# Side-chain replacements in a nanobody designed against 5-hydroxyisourate hydrolase

The nanobody covered a patch of β-strands and adjoining loops on bacterial 5-hydroxyisourate hydrolase, where leucine, alanine and tyrosine residues lay alongside histidine, serine and arginine. All structures were predicted, and effects on binding were assessed by computation rather than by experiment.

Target sequence: MSLSTHVLDAVSGRPAAGVAVHLTDGAGTILATGHTDDDGRVRSFGTSLVAGIYRLRFDTGAYFTGRGVVGFYPEVVVAFEVTDADAHYHVPLLLSPYAYSTYRGS

Starting nanobody: EVQLVESGGGLVQAGGSLRLSCAASGFTYITIYSGWYRQAPGKQRVVVASIYLNGFIFYPDSVKGRFTISRDNAKNTVYLQMNSLKPEDTAVYYCAKVLGGGDDRFHWGQGTQVTVSS

The predicted pose of the binder on its target:
Amino acid sequence: MSLSTHVLDAVSGRPAAGVAVHLTDGAGTILATGHTDDDGRVRSFGTSLVAGIYRLRFDTGAYFTGRGVVGFYPEVVVAFEVTDADAHYHVPLLLSPYAYSTYRGS
Amino acid sequence: EVQLVESGGGLVQAGGSLRLSCAASGFTYITIYSGWYRQAPGKQRVVVASIYLNGFIFYPDSVKGRFTISRDNAKNTVYLQMNSLKPEDTAVYYCAKVLGGGDDRFHWGQGTQVTVSS
């Protein structure tokens, strides 16, 4: 099983680099942390996941603050479920100061 | 292959109007985001209008009240109506899309030149 994310910045039309991302299990235990690279990606969280519910927490407030941009959300949290431990899961985020979107890529 | 083609650019006098179109093809994925961006010489490309899958619309203050984004989902086309144009609006205008279920990136058109003369 593998997990990745990709953060796009709709203001610049570019990947969002340097966004802190935390992976937690259903109980809130931190399993892994990372930062998006220059292409806006965390390509692997360095852990294997069993079936269950997980959350990715994106420190989007700090990202916008570091760019001098006033935004509405202090963070974004996306819950997802692993049902096939052999599959790849990709949890993307399209980020704006006053809106965000996520979707399932495959 | 995903293709975005802008049209409707040109030369216009200050105070005038233009309507840009962005026709999209080469995909079956749902569009989760469409945006219009502009790049003036020597400057970075910046957003001037956004429309999201749920219909939320954003404009930066520099164009709010003058620019209107709209879409026709049946034709996979996004429009930018630009009114009360100023010389400062002179730039190459690009449309962009983010598609759900497919590539996880901005897809860009080739751009259309808008020149506003005084």

Residues were numbered sequentially along each chain, without an antibody numbering scheme. Each mutant was built on and compared with the baseline, the best design up to that point. All replacements were in the binder.

## 1. Ile32Phe/Phe56Leu

The calculation rated Ile32Phe/Phe56Leu about level with the starting design, which remained the baseline. In CDR1, phenylalanine rested against target Tyr103 as isoleucine had. In CDR2, Phe56 had packed on target Ala99, whereas leucine only grazed that residue and Tyr98.

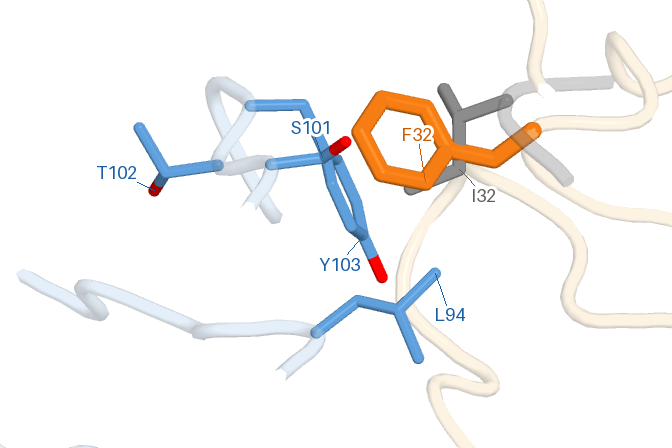
Ile32Phe is shown near target Leu94 and Tyr103, with the old side chain gray, the new one orange and target residues blue. Each close-up shows one of several predicted models, with close polar atoms joined by dashes; the text counts only contacts that most of the models share.

## 2. Tyr52Phe/Gly102Glu

Tyr52Phe/Gly102Glu was favored by the calculation and became the baseline. Without its hydroxyl, the CDR2 ring exchanged a hydrogen bond to target Ser96 for packing, while staying on Leu94 and Ala99. In CDR3, Glu102 formed a backbone hydrogen bond to target Ser106, where glycine had lacked a steady partner. Either replacement could have supplied the gain, which came although binder Phe106 lost contact with target Leu94.

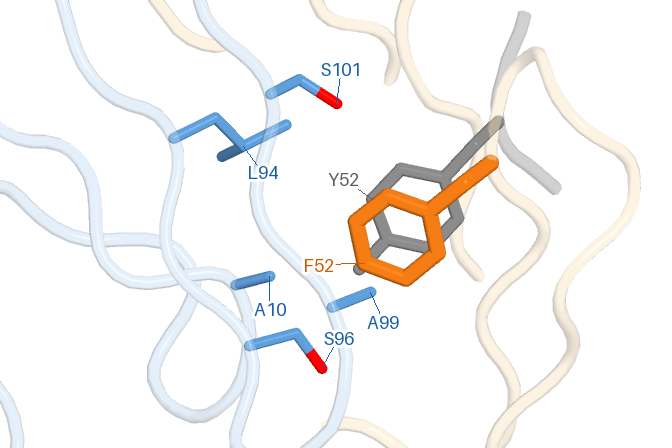
Tyr52Phe is shown with target Leu94, Ser96 and Ala99.

## 3. Ile32Glu/Tyr33Thr

The calculation disfavored Ile32Glu/Tyr33Thr, and this CDR1 pair was dropped. Glu32 still lay against target Tyr103, but Thr33 reached only Leu94, whereas tyrosine had also covered Ala10. Binder Phe52 gained contacts with target Tyr100 and Ser101. The penalty may have come from placing a charge and a small polar group beside a largely nonpolar surface.

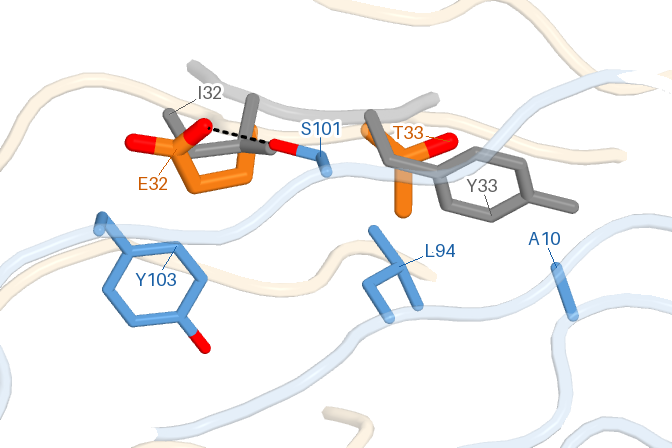
Ile32Glu/Tyr33Thr is shown with target Ala10, Leu94 and Tyr103.

## 4. Tyr33Arg/Phe52Leu

Tyr33Arg/Phe52Leu was strongly disfavored and was discarded. In the baseline, both aromatic rings met target Leu94. The mutant could not be placed reliably on the target, so its contacts were unknown. A charge beside that leucine, or the loss of broad ring surfaces, could have been responsible.

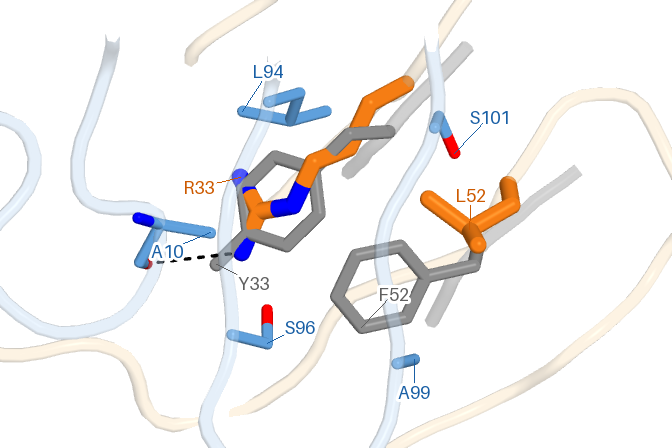
Tyr33Arg/Phe52Leu is shown with target Ala10, Leu94, Ser96 and Ala99.

## 5. Ile32Leu/Val98Pro

The calculation strongly disfavored Ile32Leu/Val98Pro, leaving the baseline unchanged. Leu32 preserved the contact with target Tyr103, but in CDR3, Pro98 scarcely reached target Leu8, on which valine had packed. Binder Asp104 lost its backbone hydrogen bond to target His6 and its packing on Tyr103, while binder Glu102 found new partners in target Arg41, His88 and His90. Proline restricts the backbone and may have rearranged the loop.

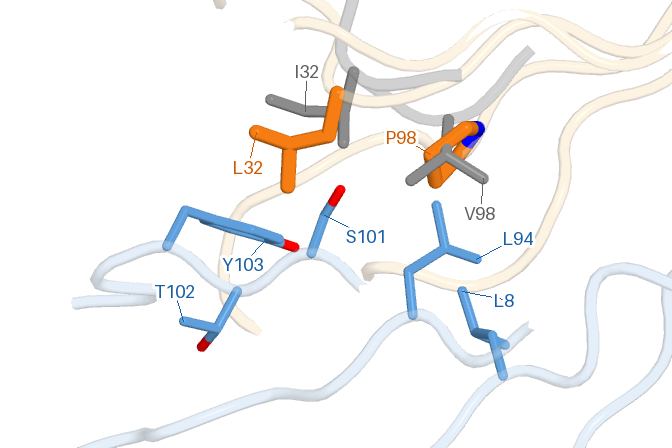
Ile32Leu/Val98Pro is shown with target Leu8, Leu94 and Tyr103.

## 6. Leu99Phe/Asp104His

Leu99Phe/Asp104His was neither favored nor disfavored, and was not retained. Either residue at CDR3 position 99 only brushed target Tyr103. His104 gave up aspartate's hydrogen bond to target His90, but added others to Tyr103 and the His6 and Leu93 backbones, along with packing on Leu8 and Pro92. These extra contacts did not translate into better predicted binding.

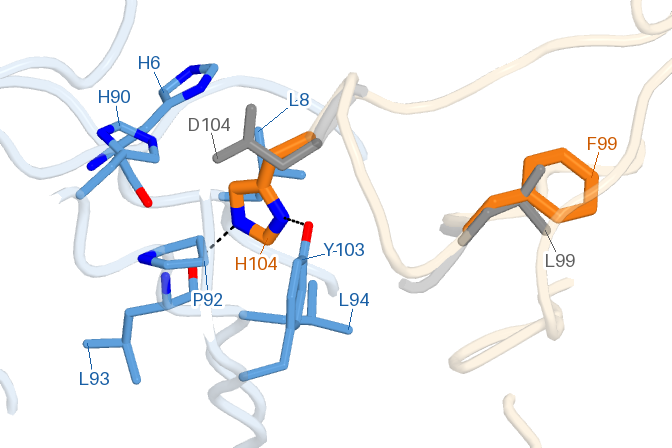
Leu99Phe/Asp104His is shown with target His6, Leu8, His90, Pro92 and Tyr103.

## 7. Gly100Gln/Gly101Asp

The calculation favored Gly100Gln/Gly101Asp, and both CDR3 replacements were carried forward. The glycines had made only glancing contacts. Gln100 formed a hydrogen bond to the backbone of target Arg104, while Asp101 lightly touched target Ser106. Binder Asp104 gained a hydrogen bond to target Tyr103, and binder Phe106 returned to target Leu94. Replacing two flexible glycines may also have steadied the loop.

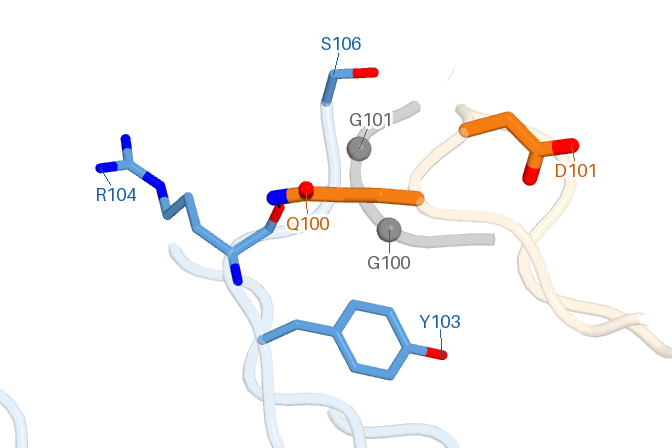
Gly100Gln/Gly101Asp is shown with target Tyr103, Arg104 and Ser106.

## 8. Phe52Thr/Val98Phe

Phe52Thr/Val98Phe was heavily disfavored and was set aside. Thr52 made no persistent contact, whereas phenylalanine had covered target Leu94, Ser96 and Ala99. Phe98 kept valine's contacts with target Leu8 and Leu94 and added Tyr103, but binder Phe106 lost target Arg14. Removal of the CDR2 ring was a plausible cause, although crowding at position 98 could not be excluded.

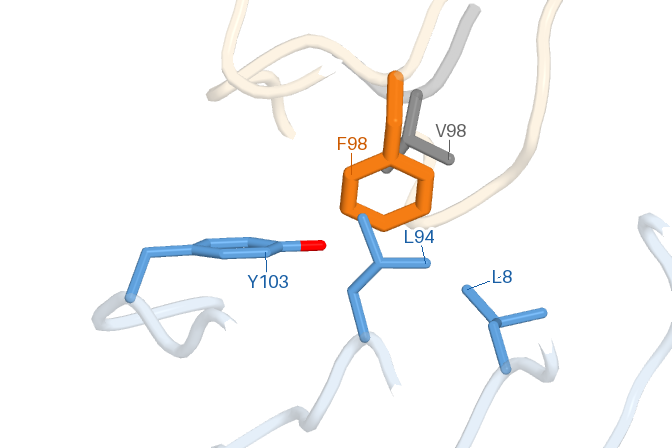
Val98Phe is shown with target Leu8, Leu94 and Tyr103.

## 9. Tyr33Leu/Phe106Asn

The calculation disfavored Tyr33Leu/Phe106Asn by a wide margin, and the baseline stood. No reliable binding orientation emerged. In CDR3, Phe106 had spanned target Leu8, Asp9, Ala10, Gly13, Arg14 and Leu94, a surface that a small polar amide probably could not cover. This mutant alone did not separate the two replacements.

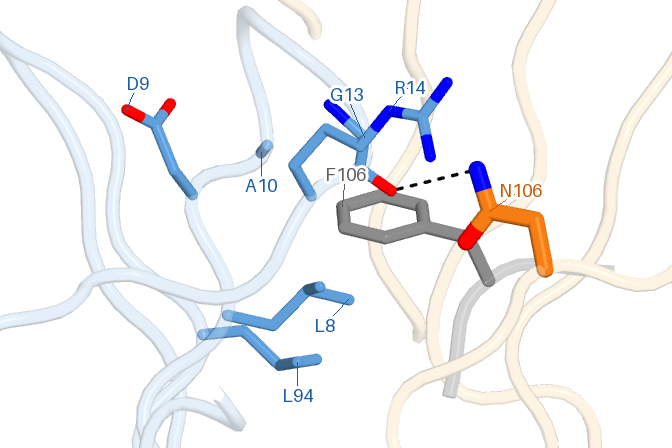
Phe106Asn is shown with target Leu8, Ala10, Gly13 and Arg14.

## 10. Tyr33Leu/Asp104Pro

Tyr33Leu/Asp104Pro was strongly favored by the calculation and became the baseline. Leu33 held target Leu94 but no longer reached Ala10. Pro104 kept the backbone hydrogen bond to target His6 and traded aspartate's side-chain hydrogen bonds for packing on Leu8, Pro92 and Tyr103. Binder Ile32 and Phe58 gained contacts with target Leu94 and Pro97, respectively, while binder Gln100 exchanged its hydrogen bond for packing on target Tyr103.

A nonpolar residue plausibly suited the surface around target Leu8 and Pro92 better than a carboxylate, although neither replacement was tested alone. The presence of Leu33 here also pointed to Phe106Asn as the main liability in mutant 9.

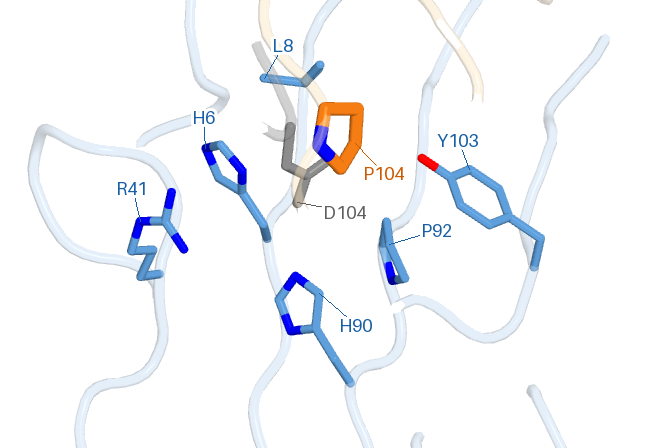
Asp104Pro is shown with target His6, Leu8, His90, Pro92 and Tyr103.

## 11. Phe56Met/Phe106Tyr

Phe56Met/Phe106Tyr was disfavored and was not kept. Met56 only skimmed target Tyr98 and Ala99, against which the ring had packed. Tyr106 stayed on target Leu8, Gly13 and Arg14, but replaced packing on Asp9 and Ala10 with hydrogen bonds to their backbones. Those bonds may not have repaid the cost of burying a hydroxyl, or the looser CDR2 contact may have dominated.

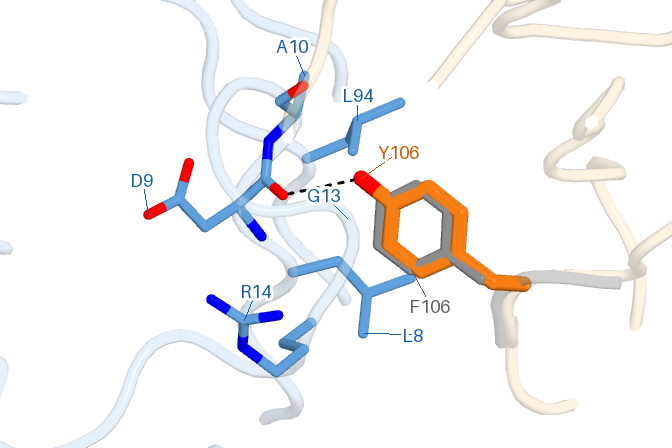
Phe106Tyr is shown with target Leu8, Asp9, Ala10 and Arg14.

## 12. Phe58Tyr/Arg105Glu

The calculation was indifferent to Phe58Tyr/Arg105Glu, so the baseline was kept. Both rings at CDR2 position 58 rested on target Pro97. CDR3 position 105 hardly touched target Leu8 before or after, consistent with its tolerating a charge reversal.

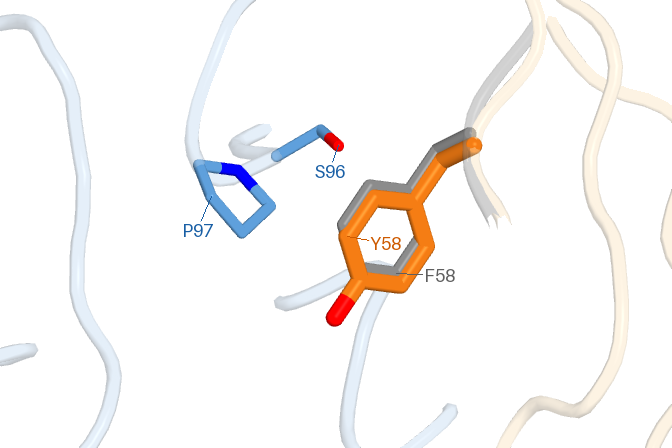
Phe58Tyr is shown with target Ser96 and Pro97.

## 13. Phe56His/Gln100Lys

Phe56His/Gln100Lys came out about level with the baseline and was not adopted. His56 maintained packing on target Tyr98 and Ala99, suggesting that another flat ring could serve there. Lys100 lay against target Tyr103 as glutamine had, and binder Glu102 added packing on target Ser106.

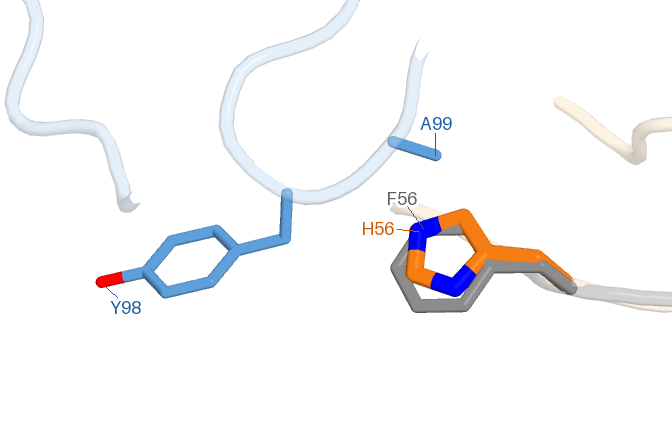
Phe56His is shown with target Tyr98 and Ala99.

## 14. Phe58Tyr/Gln100Glu

For Phe58Tyr/Gln100Glu, the calculation showed no clear preference, and the baseline stayed. The respective contacts with target Pro97 and Tyr103 persisted. Similar results with glutamine, lysine and glutamate suggested that charge mattered little at binder position 100.

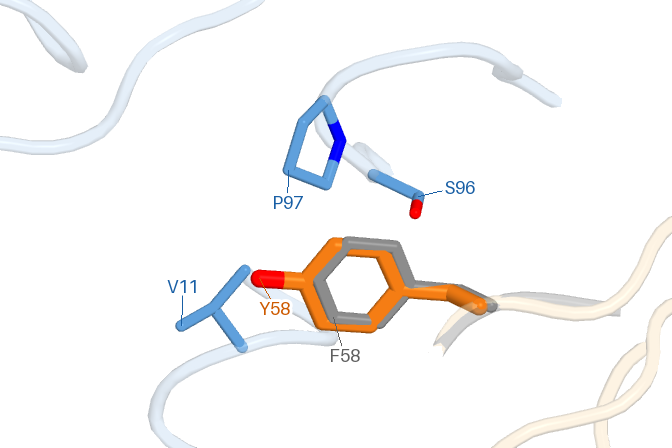
Phe58Tyr is shown with target Val11, Ser96 and Pro97.

## 15. Phe58Trp/Pro104Ile

Phe58Trp/Pro104Ile was neither favored nor disfavored, and was not carried forward. Trp58 extended from target Pro97 to Tyr98. Ile104 kept the backbone hydrogen bond to target His6 and the packing on Leu8 and Pro92, while exchanging Tyr103 for packing on His6 and Leu94. Nonpolar character therefore seemed more important here than the proline ring itself.

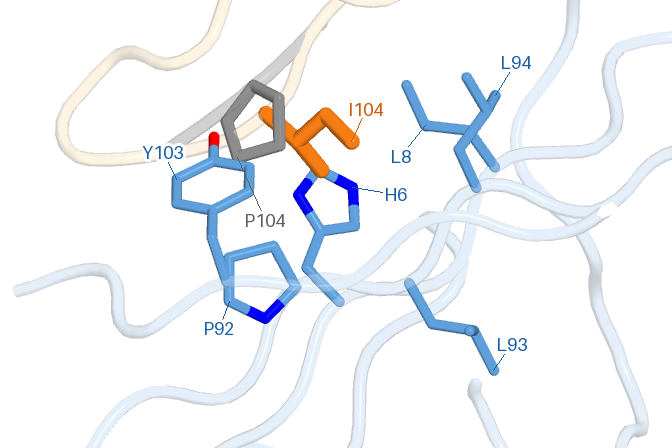
Pro104Ile is shown with target His6, Leu8, Pro92 and Leu94.

## 16. Ile32Pro/Phe106His

The calculation strongly disfavored Ile32Pro/Phe106His, which was discarded. Ile32 had contacted target Leu94, and Phe106 had covered target Leu8 and the following turn. With no dependable model of the mutant complex, the cause was uncertain: proline may have distorted CDR1, or histidine may have been too polar for its site.

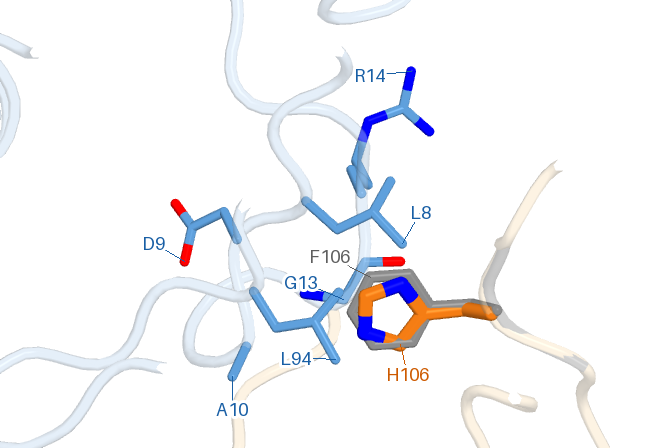
Phe106His is shown with target Leu8, Ala10, Gly13 and Arg14.

## Final design and interface preferences

The best design was mutant 10, which carried Tyr33Leu/Tyr52Phe/Gly100Gln/Gly101Asp/Gly102Glu/Asp104Pro. It was strongly favored over the start, and its interface was predicted with confidence.

Final nanobody: EVQLVESGGGLVQAGGSLRLSCAASGFTYITILSGWYRQAPGKQRVVVASIFLNGFIFYPDSVKGRFTISRDNAKNTVYLQMNSLKPEDTAVYYCAKVLQDEDPRFHWGQGTQVTVSS

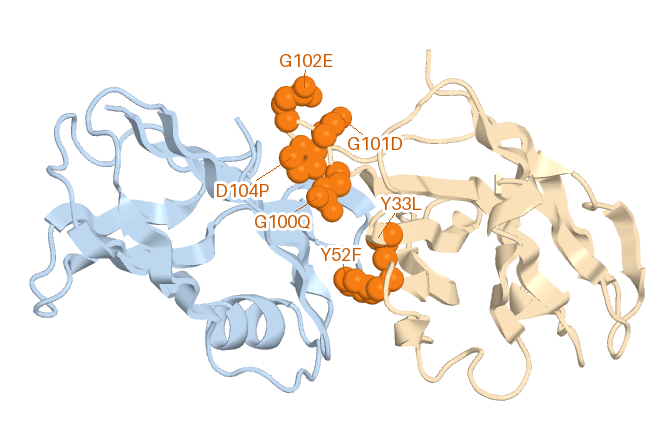
The final complex is shown with the target pale blue, the binder pale orange and side chains that differ from the start as orange spheres.

Because replacements came in pairs, preferences at single positions remained inferences. The predictions favored nonpolar coverage of target Leu8 and Leu94, provided by phenylalanines at binder positions 52 and 106, valine at 98, aliphatic residues at 32 and 33, and proline or isoleucine at 104. Rings at binder positions 56 and 58 suited target Pro97 to Ala99, while binder positions 100 and 105 accepted either charge.

Polar contacts surrounded this core. Framework Tyr37, Gln44 and Val47 formed hydrogen bonds with target Ala10, Arg14 and Val11, respectively, and binder Asp103 formed a salt bridge with target Arg41, although none of these positions was varied. In CDR3, the predictions favored designs with polar residues instead of glycine at 100 to 102. They argued against charged CDR1 residues near target Leu94, proline at binder position 32 or 98, a smaller nonaromatic residue at 52, and a more polar side chain in place of binder Phe106.